Mutating a two-helix minibinder against a TIGR01244 family phosphatase

Target phosphatase, from Alphaproteobacteria: MSDFRRVTDEFTTAPQISLADVAEAARLGFRTVINNRPDGEDPAQPSSAEMEAAAKAAGLAYHHIPVRGGPTPDQVEQTRELLSTAEGPILAFCRSGTRSIVTWSLAQATSGARAPDELIGLGRAAGYDLSGVLGG

Starting minibinder: NYKNMTPAEKQRRLRELGGKILRTLEEIQRLERKLEEEGEDPVIREMIRRLRKRYAEMMREFMEIADP

Predicted starting complex, target first:
């Protein structure tokens, strides 16, 4: 079973997904995959190139935004732009899902799309504690 | 070193870092808009560079605690 952790109707985070999970994401109605994991963090992880090929084969848009030690200001801006333009629902992943949801939450907070208290509640419901980054 | 911290100390440090991170990110964005609207200014460029460095240091520590 895929470990997809729904945050909103349009955004879901996950720990590292498999190539088979990409096909499952397509069957579940996801339209865009964001890979927030740098290549080579774990020798067993699929590469971004492998994930991209699987996403395209499943009819999904694919973006690699590799977050190292937390999102940069440019990556928060890039994510903000992607959230406004990409076909949803969006599935984002990294090793644990934490980098993905932190990046998403900063993009949401800095655009004014959602208040920090709302984001903290959404994160908690998905199994993530955003109270640190958002002042909880 | 987060490995020597109690859970309460980790939560306190995460909240401290997170508040600074968000404010720093908002200030970087404000200064970048100022350059776009008012034109190039080397003093503002240097302020952004220092804030980006500070943001990166805080975010790295934050993530080491939050996602070890």
């Amino acid at each position: 079973m895929s470990d997809f952790r729904r945050v909103t109707d349009e955004f879901t985070t996950a720990p590292q997904i498999s190539l088979a999970d990409v096909a499952e994401a397509a069957r579940l109605g996801f339209r865009t995959v964001i890979n927030n994991r740098p290549d080579g963090e774990d020798p067993a992880q699929p590469s971004s190139a492998e994930m991209e090929a699987a996403a395209k084969a499943a009819g999904l848009a694919y973006h690699h935004i590799p977050v190292r030690g937390g999102p940069t200001p440019d990556q928060v801006e890039q994510t903000r732009e992607l959230l406004s333009t990409a076909e949803g629902p969006i599935l984002a992943f990294c090793r644990s899902g934490t980098r993905s949801i932190v990046t998403w939450s900063l993009a949401q907070a800095t655009s004014g799309a959602r208040a920090p208290d709302e984001l903290i509640g959404l994160g908690r419901a998905a199994g993530y504690d955003l109270s640190g980054v958002l002042g909880g | 070193n987060y490995k020597n911290m109690t859970p309460a100390e980790k939560q306190r440090r995460l909240r401290e870092l997170g508040g600074k991170i968000l404010r720093t990110l908002e200030e970087i964005q404000r200064l970048e808009r100022k350059l776009e609207e008012e034109g190039e200014d080397p003093v503002i460029r240097e302020m952004i560079r220092r804030l980006r460095k500070r943001y990166a240091e805080m975010m790295r520590e934050f993530m080491e605690i939050a996602d070890p």

The binder had 68 residues, and every residue numbered 69 or higher below belongs to the target. The site comprised the Gly69–Asp74 stretch, a helical patch around Leu106 and Thr110, Gly132 and Val133, and the polar Arg95–Thr98 segment. From the binder's first helix, Leu25 lay against Pro73, Val76, Leu106 and Thr110. The second helix ran along Gly69–Asp74, and the tail reached Arg95. All structures and binding effects were computed, and none was measured.

1. The candidate p.Leu14Met/p.Ile28Val/p.Tyr55Lys was predicted to destabilize the complex greatly relative to the start, the initial working design. Tyr55, on the second helix, had covered Pro71, Thr72 and Pro73 and hydrogen-bonded to the Pro71 backbone, while Leu14 and Ile28 only grazed the target. The candidate could not be placed reliably, but losing a flat ring against prolines was a plausible cause.

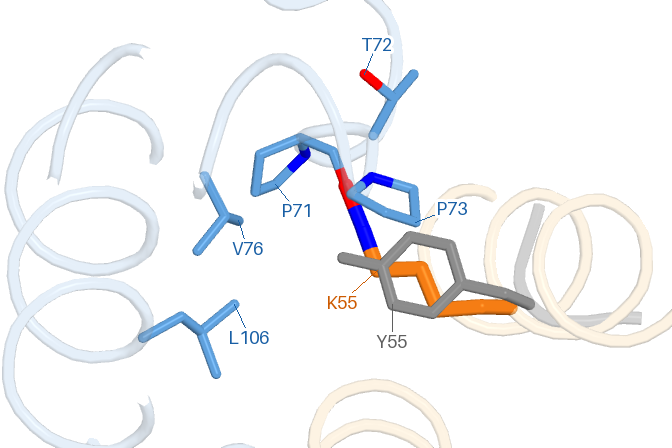
Binder p.Tyr55Lys, with the old side chain gray, the new one orange, and target residues including Pro71, Thr72 and Pro73 blue. Only one of the repeated predictions is pictured each time, with dashes for its possible hydrogen bonds; the text counts only contacts that most of the models share.

2. With p.Tyr55Arg/p.Arg60Lys/p.Phe62Tyr, predicted affinity decreased sharply. No dependable binding arrangement emerged. Arg60 had been marginal, whereas Phe62 had rested on Gly132 and Val133. Suspicion again fell on replacing Tyr55 with a flexible cation, although that mutation was not isolated.

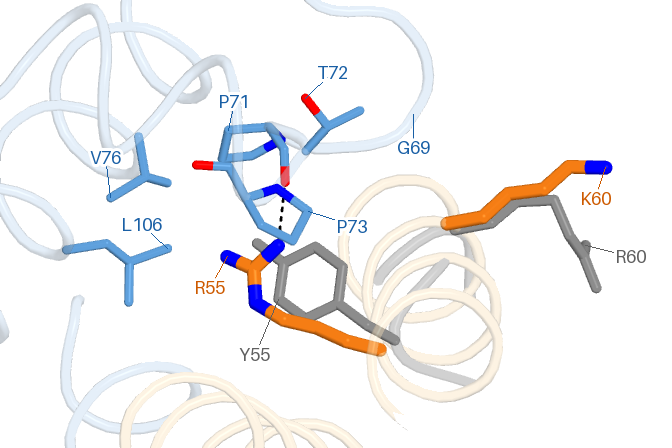
Binder p.Tyr55Arg/p.Arg60Lys with target Gly69 and Pro71–Pro73.

3. Predicted affinity decreased with p.Gly18Met/p.Asp67Trp/p.Pro68Asp. In the tail, tryptophan gave up Asp67's salt bridge to Arg95 and hydrogen bond to Ser96, and position 68 lost its backbone bond to Arg95. Met18 reached Leu106, but the binder shifted and Phe62 left Gly132 and Val133. New first-helix packing apparently could not offset these losses.

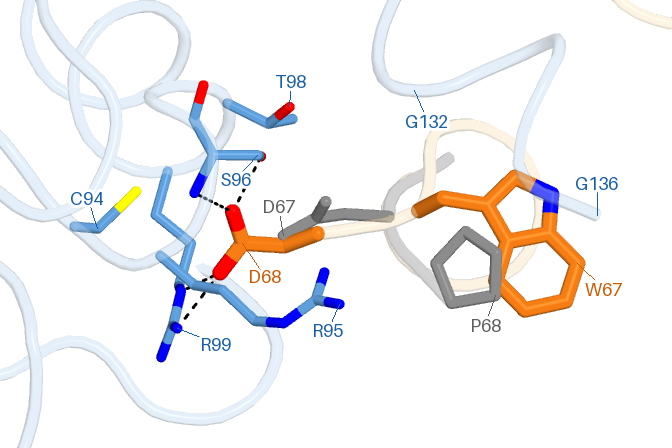
Binder p.Asp67Trp/p.Pro68Asp with target Arg95, Ser96 and Thr98.

4. The mutations p.Met59Leu/p.Phe62Tyr/p.Met63Asn were predicted to destabilize the complex. Tyr62 kept the ring's packing and added a hydrogen bond to the Val133 backbone. However, Leu59 lost Pro71, Asn63 lost Gly70, and Asp67's salt bridge disappeared. Glycines leave the backbone exposed, and long, pliable methionines may have covered it better than these shorter side chains.

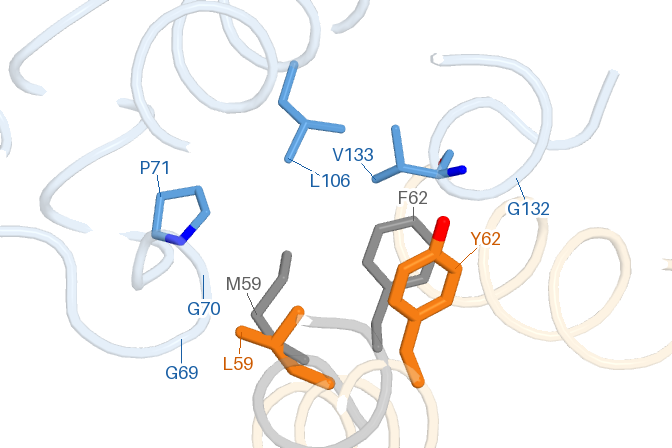
Binder p.Met59Leu/p.Phe62Tyr with target Gly70, Pro71, Gly132 and Val133.

5. For p.Leu14Met/p.Gly18Leu/p.Met63Leu, the decrease in predicted affinity was large. Met14 reached Leu130, Leu18 reached Ile120, and Leu63 retained Gly69 and Gly70. Yet Phe62 came off Gly132 and Val133, as in candidate 3. Both candidates had enlarged Gly18, which sat beside those same target residues, suggesting that bulk there displaced the ring.

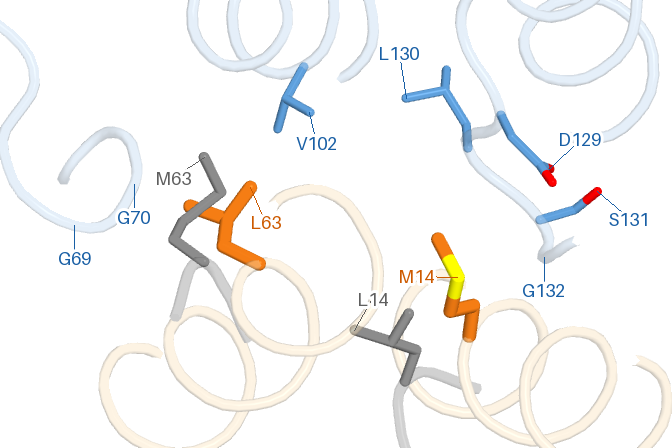
Binder p.Leu14Met/p.Met63Leu with target Gly69, Gly70, Leu130 and Gly132.

6. The combination p.Met59Phe/p.Arg60Gln/p.Pro68Asp decreased predicted affinity. Phe59 kept methionine's partners and added Val102 and Leu106, but Leu25 lost Leu106, so the ring may have competed with existing packing. The tail also loosened, with Asp68 failing to hold Arg95 and Asp67 leaving Thr98.

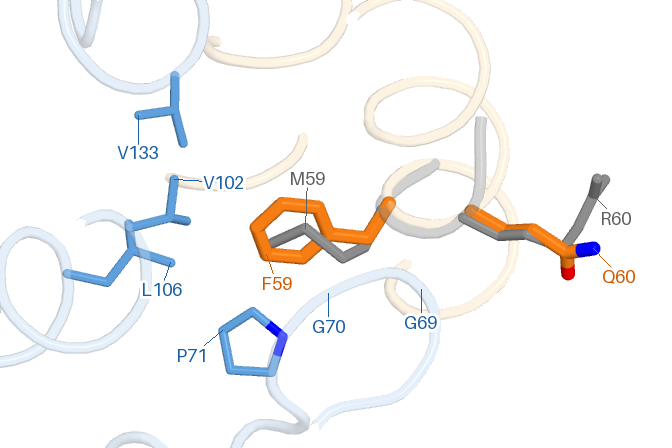
Binder p.Met59Phe/p.Arg60Gln with target Gly69–Pro71, Val102 and Leu106.

7. The candidate p.Leu22Tyr/p.Arg52Tyr/p.Pro68Ser was predicted to destabilize the complex severely. Tyr22, on the first helix, found Ala109 and Pro116. Tyr52 stayed on Pro73 but replaced the salt bridge to Asp74 with a hydrogen bond, and Ser68 released Arg95. Weaker attachment to these two charged residues perhaps outweighed the added packing.

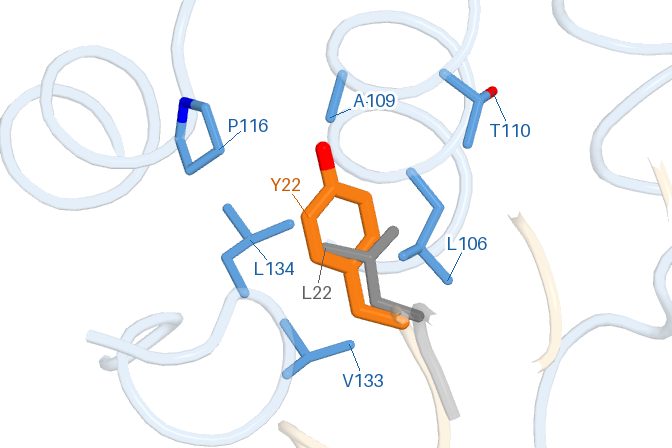
Binder p.Leu22Tyr with target Leu106, Ala109 and Pro116.

8. With p.Arg15His/p.Leu22Met/p.Ile28Val, predicted affinity increased, and this candidate became the working design. His15 settled against Ser131 and Gly132, which arginine had only brushed. Met22 extended leucine's light contacts to Ala109 and Leu134, while Val28 stayed near Pro73. Elsewhere, Arg60 and Gly69 formed a hydrogen bond between their backbones, and Glu32 no longer lay close to Glu77. A snugger fit and less repulsion could explain the gain, though no single mutation could be credited.

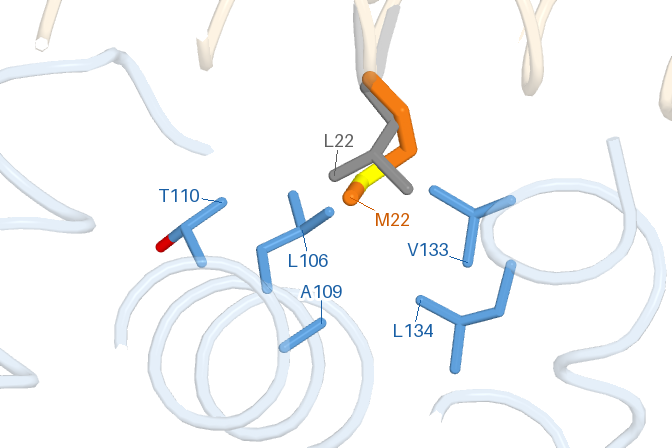
Binder p.Leu22Met with target Leu106, Ala109, Thr110, Val133 and Leu134.

9. Against the new working design, p.Met59Val/p.Arg60Gln/p.Met63His decreased predicted affinity steeply. Met59 had covered Gly70 and Pro71, and Met63 had covered Gly69, Gly70 and Arg99. The new placement was too uncertain to read, but short, branched valine and polar histidine probably followed this surface poorly.

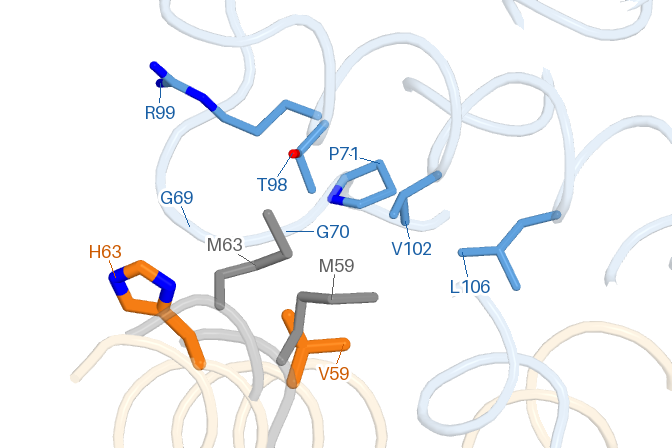
Binder p.Met59Val/p.Met63His with target Gly69–Pro71 and Arg99.

10. The mutations p.Arg52Glu/p.Arg60Phe/p.Phe62Gln were predicted to destabilize the complex greatly. Glu52 put a negative charge beside Asp74, presumably turning attraction into repulsion. Gln62 hydrogen-bonded to the Gly132 backbone but lacked phenylalanine's packing. Phe60 kept the bond to Gly69, which involved only backbone atoms.

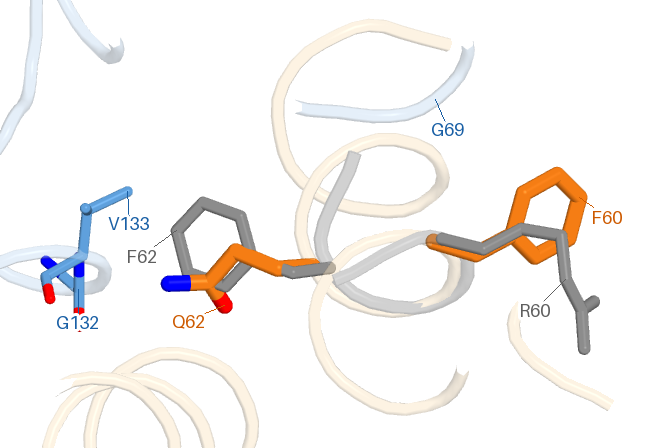
Binder p.Arg60Phe/p.Phe62Gln with target Gly69, Gly132 and Val133.

11. Predicted affinity decreased sharply with p.Glu26Gln/p.Phe62Met/p.Asp67Ser. Position 26 made no lasting contact either way, and Met62 retained Gly132 and Val133. Ser67, however, merely grazed Arg95, where aspartate had engaged Arg95, Ser96 and Thr98. Pro68 also lost Arg95, and Tyr55 its packing against Pro71. Removal of the tail's carboxylate seemed the likeliest cause.

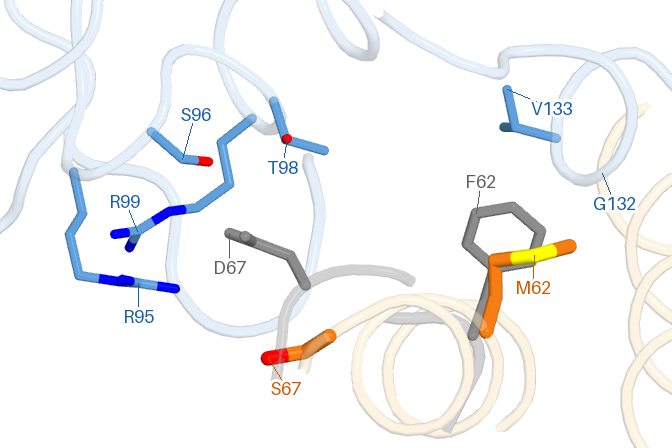
Binder p.Phe62Met/p.Asp67Ser with target Arg95, Ser96, Thr98, Gly132 and Val133.

12. For p.Gln11Thr/p.Arg23Ile/p.Met59Pro, severe destabilization of the complex was predicted. The binder found no trustworthy position. Gln11 and Arg23 had been peripheral, but Met59 had faced Gly70 and Pro71 from within the second helix. Proline lacks the amide hydrogen that helices rely on, so it may have disrupted both fold and packing.

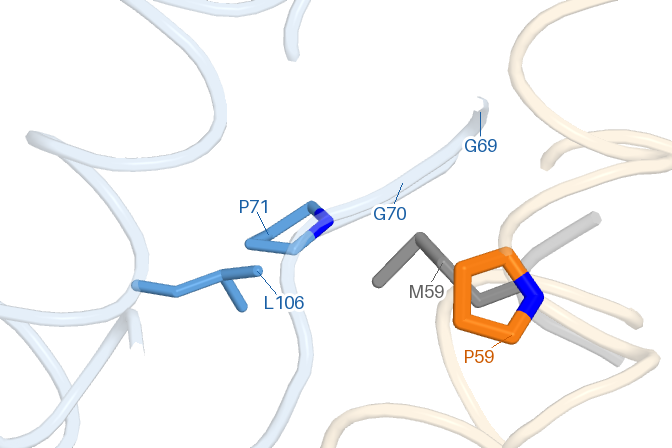
Binder p.Met59Pro with target Gly69–Pro71 and Leu106.

13. The candidate p.Glu26Arg/p.Arg52Lys/p.Ala66Leu was predicted to stabilize the complex and became the working design. Arg26 lay against Thr110 and Leu66 against Thr98, both from previously unengaged positions. Lys52 preserved the Pro73 contact and Asp74 salt bridge, while Gln11 gained a hydrogen bond to Asp129. Together, the mutations appeared to widen the interface without sacrificing its anchors.

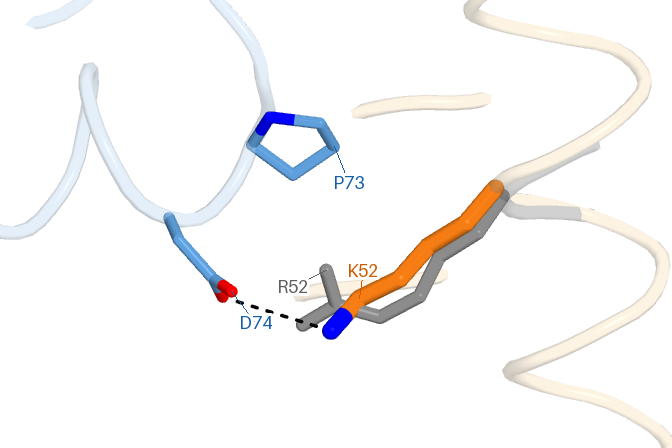
Binder p.Arg52Lys with target Pro73 and Asp74.

14. Applied to that design, p.Gln29Lys/p.Met59Leu/p.Asp67Arg greatly decreased predicted affinity. Gln29 had hydrogen-bonded to Thr110, and Asp67 had paired with Arg95. No reliable structure resulted, but a positive Arg67 would be expected to repel Arg95, and Leu59 had already fallen short of Pro71 in candidate 4.

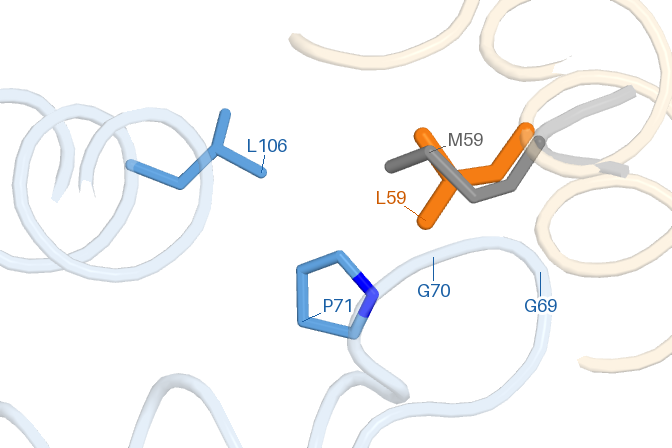
Binder p.Met59Leu with target Gly69–Pro71 and Leu106.

15. The combination p.Leu14His/p.Arg26Ser/p.Gln29Tyr was predicted to destabilize the complex strongly. His14 met Gly132, and Tyr29 exchanged the Thr110 hydrogen bond for bonds to Arg80 and the Pro73 backbone. Meanwhile, Ser26 lost Thr110, Lys52 lost Pro73, Gln11 lost Asp129, and Glu32 again approached Glu77. Accommodating tyrosine may have disturbed its neighbors, but these mixed changes did not establish a cause.

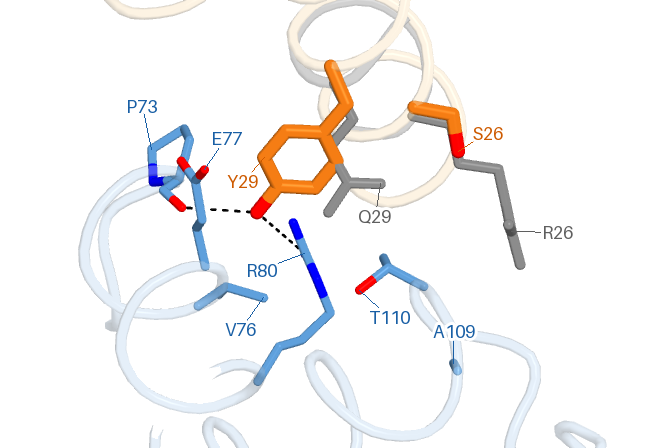
Binder p.Arg26Ser/p.Gln29Tyr with target Pro73, Glu77, Arg80 and Thr110.

16. With p.His15Gln/p.Met22Leu/p.Pro68Tyr, predicted affinity decreased steeply. Gln15 lacked histidine's packing and the hydrogen bond it now made to Ser131, and Leu22 only skimmed Leu106, where methionine had come to rest. Tyr68 gained contacts with Gly69, Thr98 and Arg99, but Asp67 lost its salt bridge and backbone bond to Arg95. The bulky terminal ring possibly bound at its neighbor's expense.

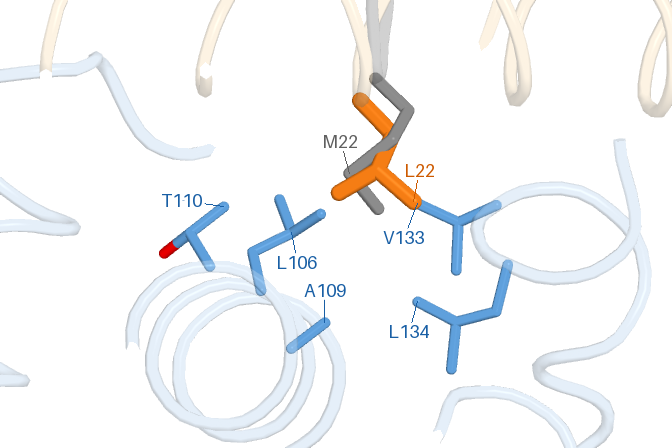
Binder p.Met22Leu with target Leu106, Ala109, Thr110 and Val133.

17. The mutations p.Leu14Pro/p.Val28Ile/p.Phe62Ile produced a large decrease in predicted affinity. Their own contacts did not explain it, since Pro14 met Gly132, Ile28 kept Pro73, and Ile62 kept Gly132 and Val133. Elsewhere, Met22 traded Leu106 for Leu134, Leu25 lost Val76, Gln11 lost Asp129, and Glu32 neared Glu77, although Asp67 gained a salt bridge to Arg99. Proline may have distorted the first helix.

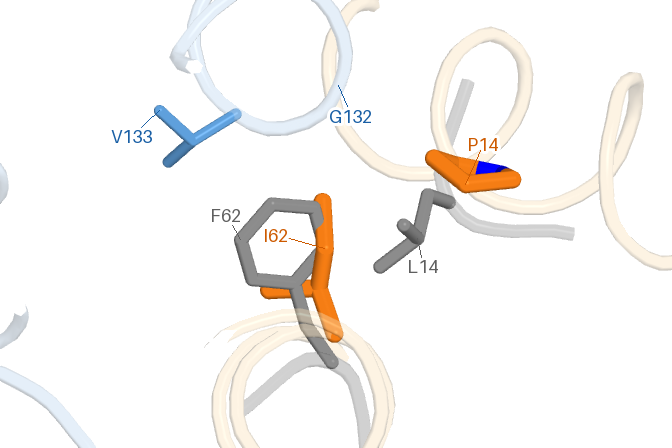
Binder p.Leu14Pro/p.Phe62Ile with target Gly132 and Val133.

The best design overall was candidate 13, whose predicted affinity was far above that of the start. It carried p.Arg15His/p.Leu22Met/p.Ile28Val together with p.Glu26Arg/p.Arg52Lys/p.Ala66Leu.

Final minibinder: NYKNMTPAEKQRRLHELGGKIMRTLREVQRLERKLEEEGEDPVIREMIRRLKKRYAEMMREFMEILDP

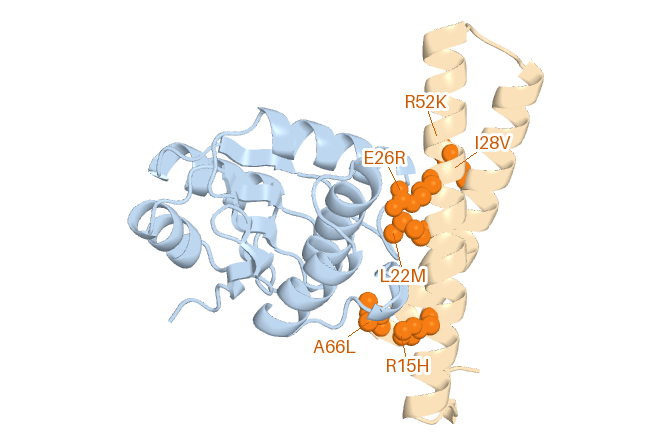
The whole final complex, with the target pale blue, the binder pale orange, and side chains that differ from the start as orange spheres.

For this target, the predictions favored a largely nonpolar face with two charge pairs. On the binder's second helix, that meant aromatic Tyr55 over Pro71–Pro73, flexible Met59 and Met63 along the glycine loop, Phe62 on Gly132 and Val133, and Leu66 on Thr98. The pairs called for lysine or arginine at 52 opposite Asp74, and aspartate at 67 opposite Arg95, followed by Pro68. On the first helix, the favored set was nonpolar Met22, Leu25 and Val28, a long Arg26 beside Thr110, and hydrogen-bonding Gln11, His15 and Gln29.

The predictions disfavored candidates that broke either charge pair, put a cation at 55, enlarged Gly18, or placed proline within a helix. New contacts generally failed to compensate when established ones were lost. Because mutations always came in groups, these preferences for individual positions remained inferences.